# Substitutions in a minibinder against CyaY

The target was the iron-sulfur cluster assembly protein CyaY.

Target sequence: MEIKVFHQLADTLFDEIERDIDTFAEQFDTDIDFESHGNVITITFENNNKIIINTQEPLLQIWMATPQQGYHFENKEGNWICNRSGIPFKQLFSQSVINQIKD

Starting binder sequence: PIRRYEVEIEVKDKGKTYRYVFRLEVDEDAEFEPKSSDVELFFLEDILYTYLPEGLSEEDIFNAVFDFFRNVKKMDISPDDLKITIKEL

This is the structural model for those sequences.
């Protein structure tokens, strides 16, 4: 994968993450802080727990860190897939956000 | 097999010097998991735990750690403000 394609796919994902966070905040009637700085998204919940998502260019990966677990995603045929579990990003991200809201 | 590293990180931000010392045991068959709710500290540890055994260059490790302090910790630093010492034990 060329680095420019990686950045295009990552930018698309980051836009989706922001929209999804807005939807979760409305759905659960809760405050969720979304901040983007450089290649990093920091999501902060009312309990001050965080989810951090960024790019790791040398690996062509997207990483997500939660209070419970870290995940590494590779793009396979247009889908960001966890390289350890095979689970798509959207599923793990949604589960992690809901866990933090309900924790 | 288990490989062991000692990593010292020194970062200077706004006249203050912060030091981190990590003693990492890397098992190629095990997944790294956070031991605390400090997600930022875990993220830094994950960088080290992943990059060292993968044989990535010292430049790649430096850049990943530098980006962590700039973008996750939001420190306004230059490369001269960061020093990393890596020793395999």
């Amino acid at each position: 994968m060329e680095i420019k394609v990686f950045h295009q796919l990552a930018d698309t994902l980051f836009d989706e993450i922001e929209r999804d966070i807005d939807t979760f905040a409305e759905q659960f009637d809760t405050d969720i802080d979304f901040e983007s700085h450089g290649n990093v998204i920091t999501i902060t919940f009312e309990n001050n727990n965080k989810i951090i998502i960024n790019t790791q260019e040398p690996l062509l990966q997207i990483w997500m860190a939660t209070p419970q677990q870290g995940y590494h995603f590779e793009n396979k045929e247009g889908n960001w897939i966890c390289n350890r579990s095979g689970i798509p990003f959207k599923q793990l991200f949604s589960q992690s956000v809901i866990n933090q809201i309900k924790d | 097999p288990i490989r062991r590293y000692e990593v010292e990180i020194e970062v200077k931000d706004k006249g203050k010097t912060y030091r981190y010392v990590f003693r990492l045991e890397v098992d190629e068959d095990a997944e790294f998991e956070p031991k605390s709710s400090d997600v930022e500290l875990f993220f830094l540890e994950d960088i080290l735990y992943t990059y060292l055994p993968e044989g990535l260059s010292e430049e790649d490790i430096f850049n990943a750690v530098f980006d962590f302090f700039r973008n996750v910790k939001k420190m306004d630093i230059s490369p001269d403000d960061l020093k990393i010492t890596i020793k395999e034990l």

Every structure here was computed, and every verdict on binding was drawn from those modelled interfaces rather than from measurement.

## F42H

F42, in the binder's first helix, lay against target residues A65, Q69 and G70. With histidine there, predicted affinity was higher, and this mutant became the working design.

H42 traded those contacts for a hydrogen bond to the backbone of target T66, while binder L56 drew away from target L59. A smaller, more polar side chain may suit this strand-and-loop edge better than a phenyl ring.

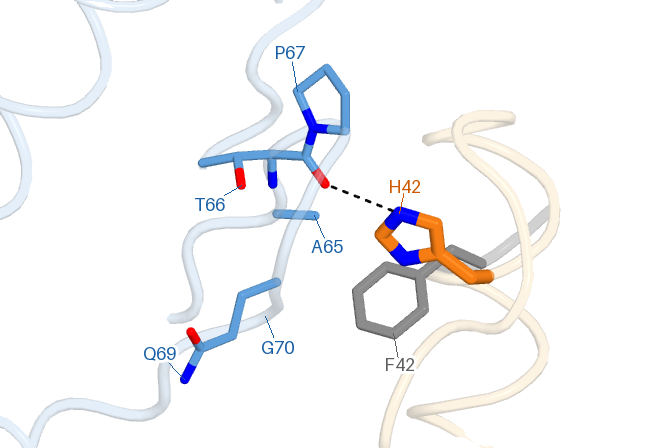
F42H beside target A65, T66, P67, Q69 and G70, with the old side chain gray, the new one orange and target residues blue. The close-ups each come from a single predicted structure, whose polar contacts are dashed; the text goes by what most predictions agree on, which may be fewer bonds.

## D46E

Binder D46, one helical turn along, rested against target W63 and hydrogen-bonded to H72. Lengthening it to glutamate was predicted to diminish binding.

E46 kept both interactions and also leaned on H72, so the contacts offered no clear explanation. The longer chain may have been more costly to hold in place.

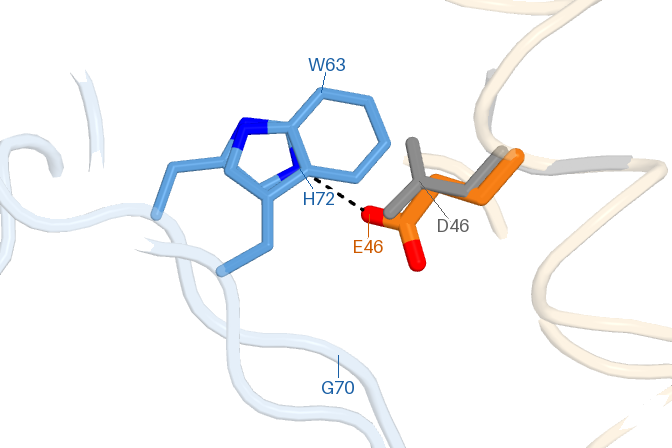
D46E with target W63, G70 and H72.

## V39W

V39, in the first helix, sat among target I52, A65, T66 and P67. The tryptophan mutant came out behind in the prediction.

W39 retained those neighbors and reached target K50, and binder L56 and K74 picked up contacts. However, the binder lost the H42 hydrogen bond, the E31 salt bridge to target R84 and the P34 contact with target Q69. The bulky indole probably shifted how the binder sat.

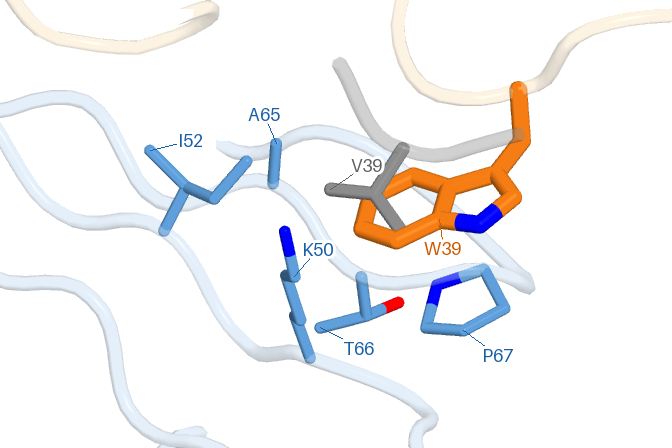
V39W among target K50, I52, A65, T66 and P67.

## D46V

This substitution put valine in place of the aspartate that contacted target W63 and H72. Predicted affinity was much lower.

V46 still touched W63 but could not hydrogen-bond to H72. Binder H42 also lost its bond to target T66, although binder Y51 and R70 gained contacts. Since glutamate had kept the H72 bond and suffered less, the position seemed to need both a polar partner for H72 and aspartate's short reach.

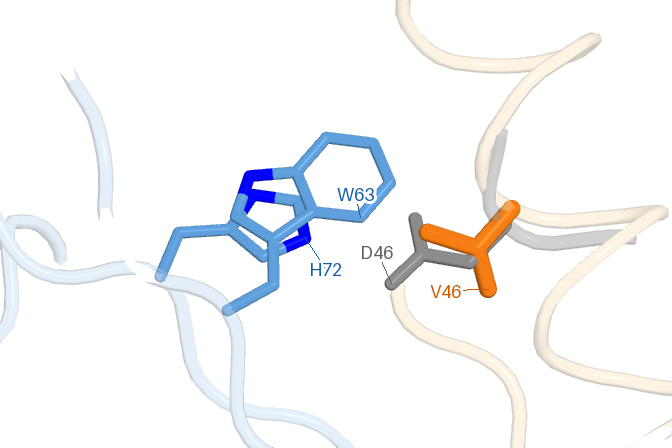
D46V with target W63 and H72.

## F43L

F43 projected from the first helix onto the target's sheet, covering I52, N54, W63 and A65. Leucine was predicted to boost binding, and the substitution joined F42H in the working design.

L43 gave up A65 but held the other contacts, and binder K74 settled against target H37. A compact aliphatic side chain plausibly filled this spot with less crowding than a rigid ring.

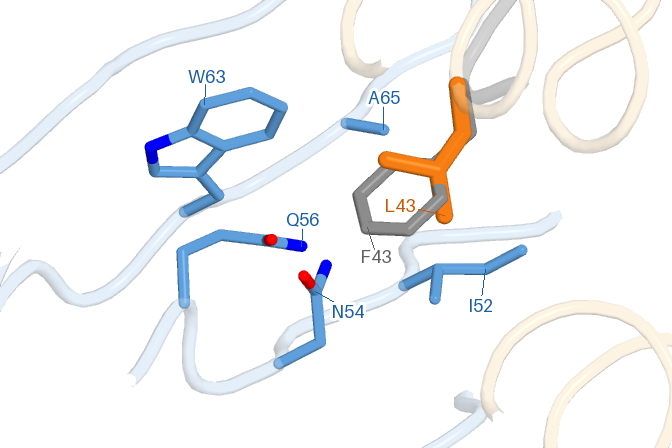
F43L over target I52, N54, Q56, W63 and A65.

## V39L

Binder V39, still against target I52, A65, T66 and P67, was changed to leucine. The substitution was expected to reduce affinity.

L39 reached target K50 and let go of P67. Both larger residues had now extended toward K50 and fared worse, which suggested a site sized for valine.

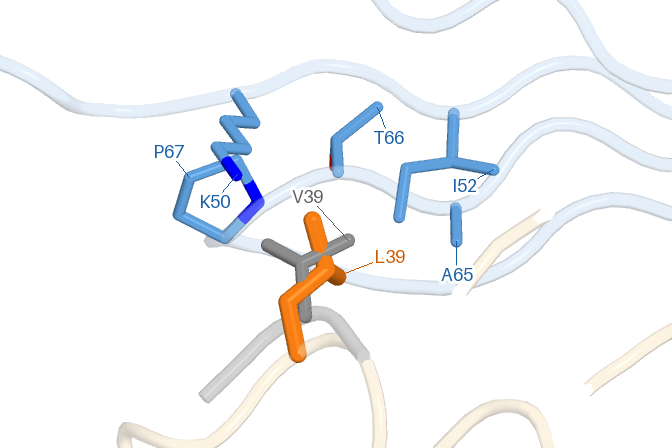
V39L among target K50, I52, A65, T66 and P67.

## L56M

L56, in a binder loop, only grazed target L59. Methionine at this position was predicted to be neutral, so leucine stayed.

M56 lay against both P58 and L59 of the target. The added contact may have been too peripheral to offset the cost of ordering a flexible side chain.

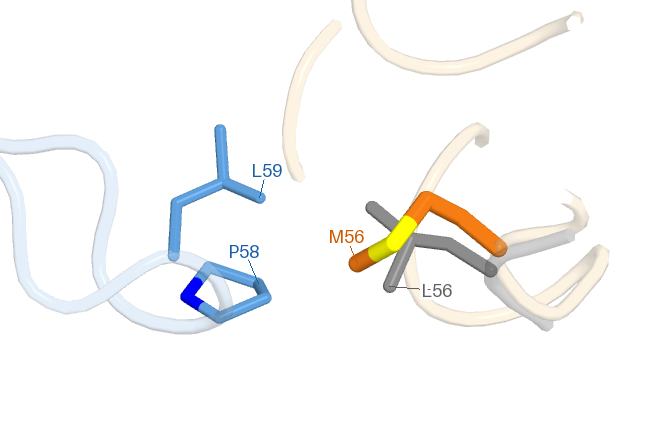
L56M next to target P58 and L59.

## H42D

Binder H42, hydrogen-bonded to the target's T66 backbone, was replaced with aspartate. Predicted affinity was essentially unchanged, and histidine was retained.

D42 made no persistent contact with the target. The hydrogen bond therefore looked dispensable, and the earlier gain may have owed more to removing phenylalanine than to anything specific to histidine.

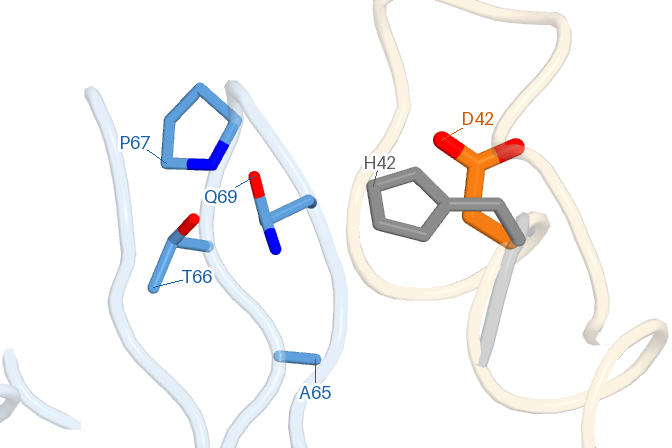
H42D near target A65, T66, P67 and Q69.

## T50W

T50, farther along the first helix, touched target W63. Exchanging it for tryptophan was predicted to be deleterious.

W50 contacted both W63 and H72, so no lost interaction accounted for the result. A large ring may have been awkward to accommodate beside the target residues that binder D46 already engaged.

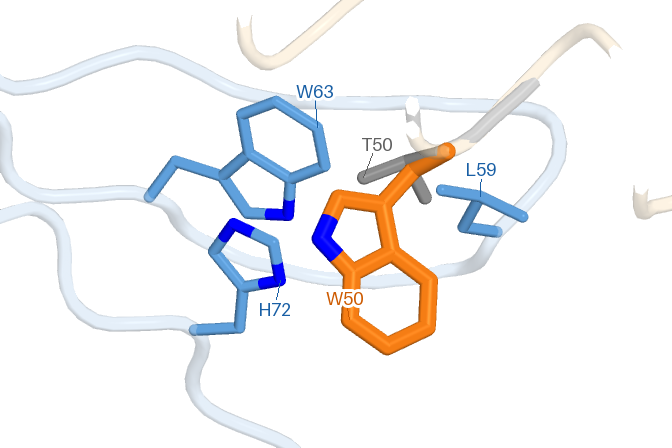
T50W with target L59, W63 and H72.

## D60E

D60, in the binder's second helix, rested on target P58. The glutamate mutant came out level in the prediction and was not carried forward.

E60 made the same contact with the same charge. Proline offers a carboxylate no hydrogen-bond donor, so the extra length presumably had little to gain.

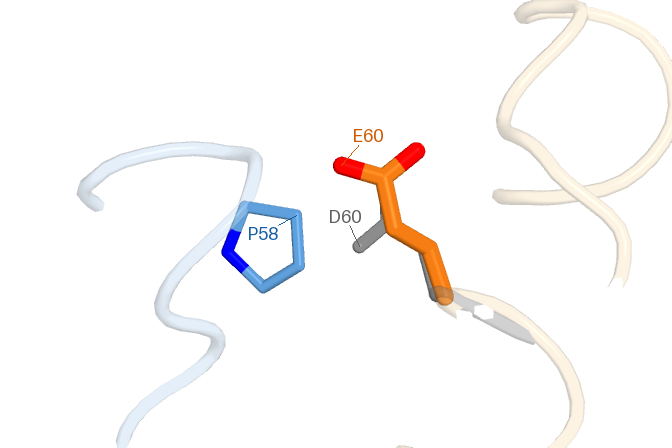
D60E beside target P58.

## L43Y

Binder L43, nestled against target I52, N54 and W63, was changed to tyrosine. Predicted affinity was lower.

Y43 hydrogen-bonded to target N54 and Q56 and touched W63 and A65, but left I52. The new bonds apparently did not repay the loss of hydrophobic contact and the cost of burying a hydroxyl. Leucine had now outperformed both aromatic residues.

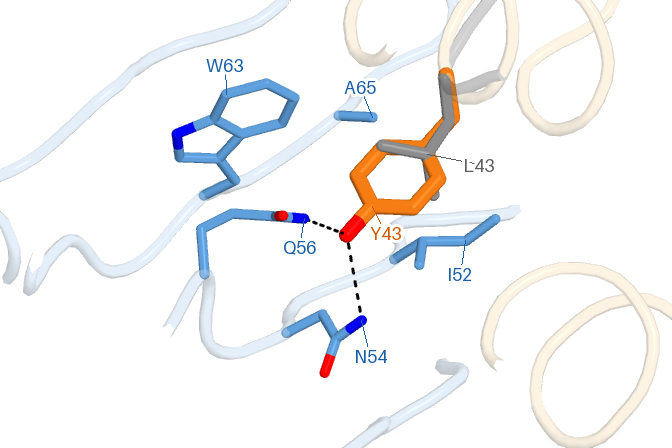
L43Y over target I52, N54, Q56, W63 and A65.

## N71G

N71, in the second helix, lay against target H37 and V40 and hydrogen-bonded to N39. Removing its side chain was expected to leave affinity about the same, and the working design kept asparagine.

G71 merely brushed H37 and V40, while binder R70 formed a backbone hydrogen bond with H37. Either that bond compensated, or asparagine had contributed little.

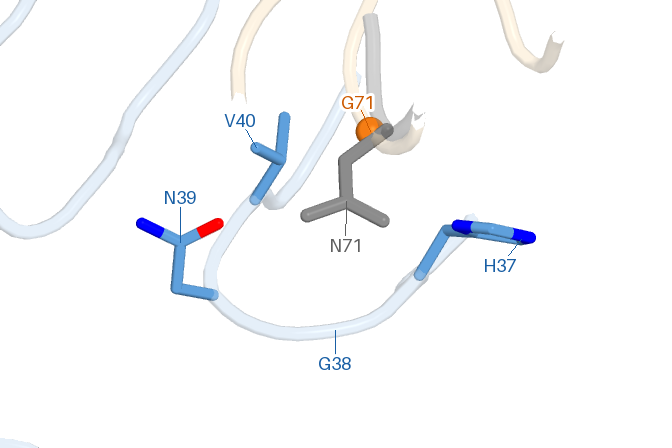
N71G by target H37, G38, N39 and V40.

## E40Y

E40, in the first helix, formed a salt bridge with target K50. The tyrosine mutant fell behind in the prediction.

Y40 lay against K50 and I52 without pairing the lysine's charge. Binder H42 and L56 gained contacts, but binder V39, L43 and K74 lost touch with target P67, N54 and H37, respectively. The missing salt bridge and the disturbed packing could both have contributed.

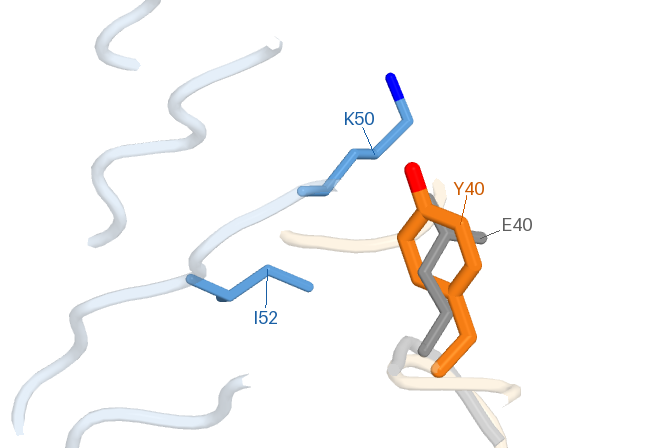
E40Y with target K50 and I52.

## N71Y

Here tyrosine replaced the binder asparagine that met target H37, N39 and V40. It was predicted to be neutral and was not adopted.

Y71 spread across H37, G38 and V40 but lacked the bond to N39. With glycine and tyrosine both tolerated, this position appeared to place few demands on its side chain.

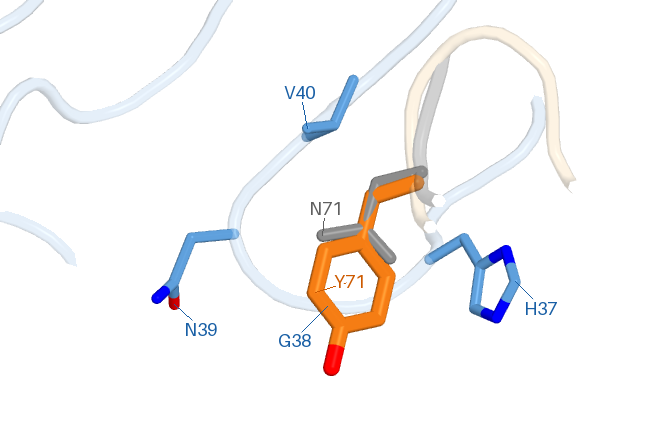
N71Y by target H37, G38, N39 and V40.

## E31Y

E31, in a binder loop, lay against target R84 and formed a salt bridge with it. Tyrosine made little difference to predicted affinity, so glutamate remained.

Y31 contacted target N83 and R84 and hydrogen-bonded to the N83 backbone. Meanwhile, binder E33 took over the salt bridge, which may have masked the loss of the original charge.

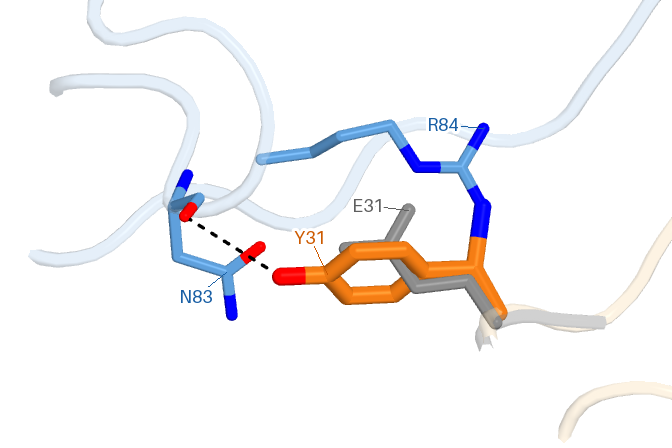
E31Y with target N83 and R84.

## K74R

Binder loop residue K74 formed a salt bridge with target E35 and touched H37. The arginine mutant finished about even in the prediction and was set aside.

R74 preserved both interactions and added a hydrogen bond to H37, while binder L56 reached target P58. Either cation seemed adequate for E35, with the extra bond adding little.

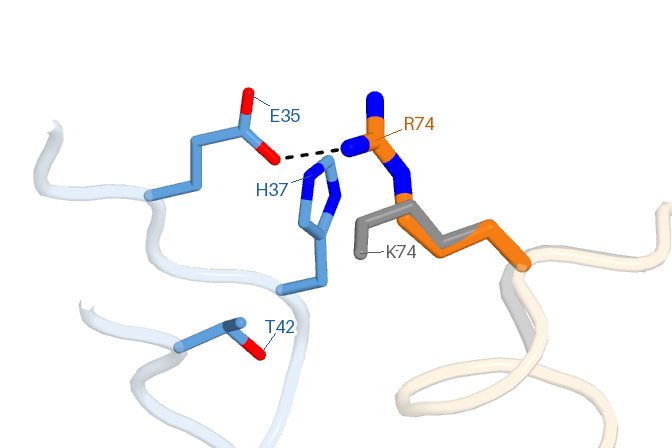
K74R near target E35, H37 and T42.

## I47S

I47, in the first helix, rested against target W63. Serine was predicted to diminish binding.

S47 hydrogen-bonded to target Q56 but no longer reached W63. Binder N71 and K74 rearranged their contacts, and binder V72 separated from target I52. A small hydroxyl was probably a poor exchange for nonpolar cover over the tryptophan.

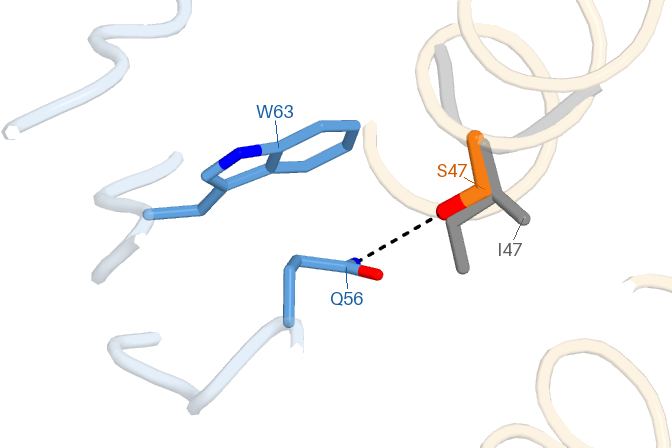
I47S with target Q56 and W63.

## F42H+F43L

The best design overall carried F42H+F43L. Its predicted affinity was much higher than that of the starting binder, and its interface was modelled with confidence.

Final binder sequence: PIRRYEVEIEVKDKGKTYRYVFRLEVDEDAEFEPKSSDVELHLLEDILYTYLPEGLSEEDIFNAVFDFFRNVKKMDISPDDLKITIKEL

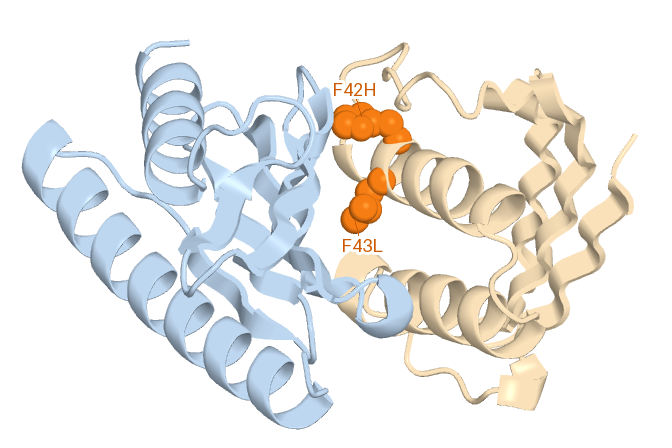
The final complex, with the target pale blue, the binder pale orange and the side chains that differ from the start as orange spheres.

## What the predictions favored against CyaY

The predictions favored a helix laid across the target's sheet, covering I52 and W63 with modestly sized side chains. On the binder, that meant valine at 39, leucine at 43, isoleucine at 47 and threonine at 50. Two acidic residues accompanied this core: a short aspartate at 46 for target H72, and glutamate at 40 for target K50. Position 42 did better with a polar residue than with phenylalanine and did not appear to need a specific contact.

Binder Y51 met target Q56, P58 and L59, and binder V72 met target V40 and I52, but neither was varied. Binder positions 31, 56, 60, 71 and 74 tolerated the substitutions tried, although each of those mutants kept a salt bridge available to both target E35 and R84.

The changes to avoid were added bulk at 39 or 50, an aromatic ring at 40, 42 or 43, a small polar residue at 47, and above all loss of the carboxylate at 46. Extra contacts and hydrogen bonds alone were a poor guide to predicted affinity, and a well-sized side chain in the first helix seemed to matter more.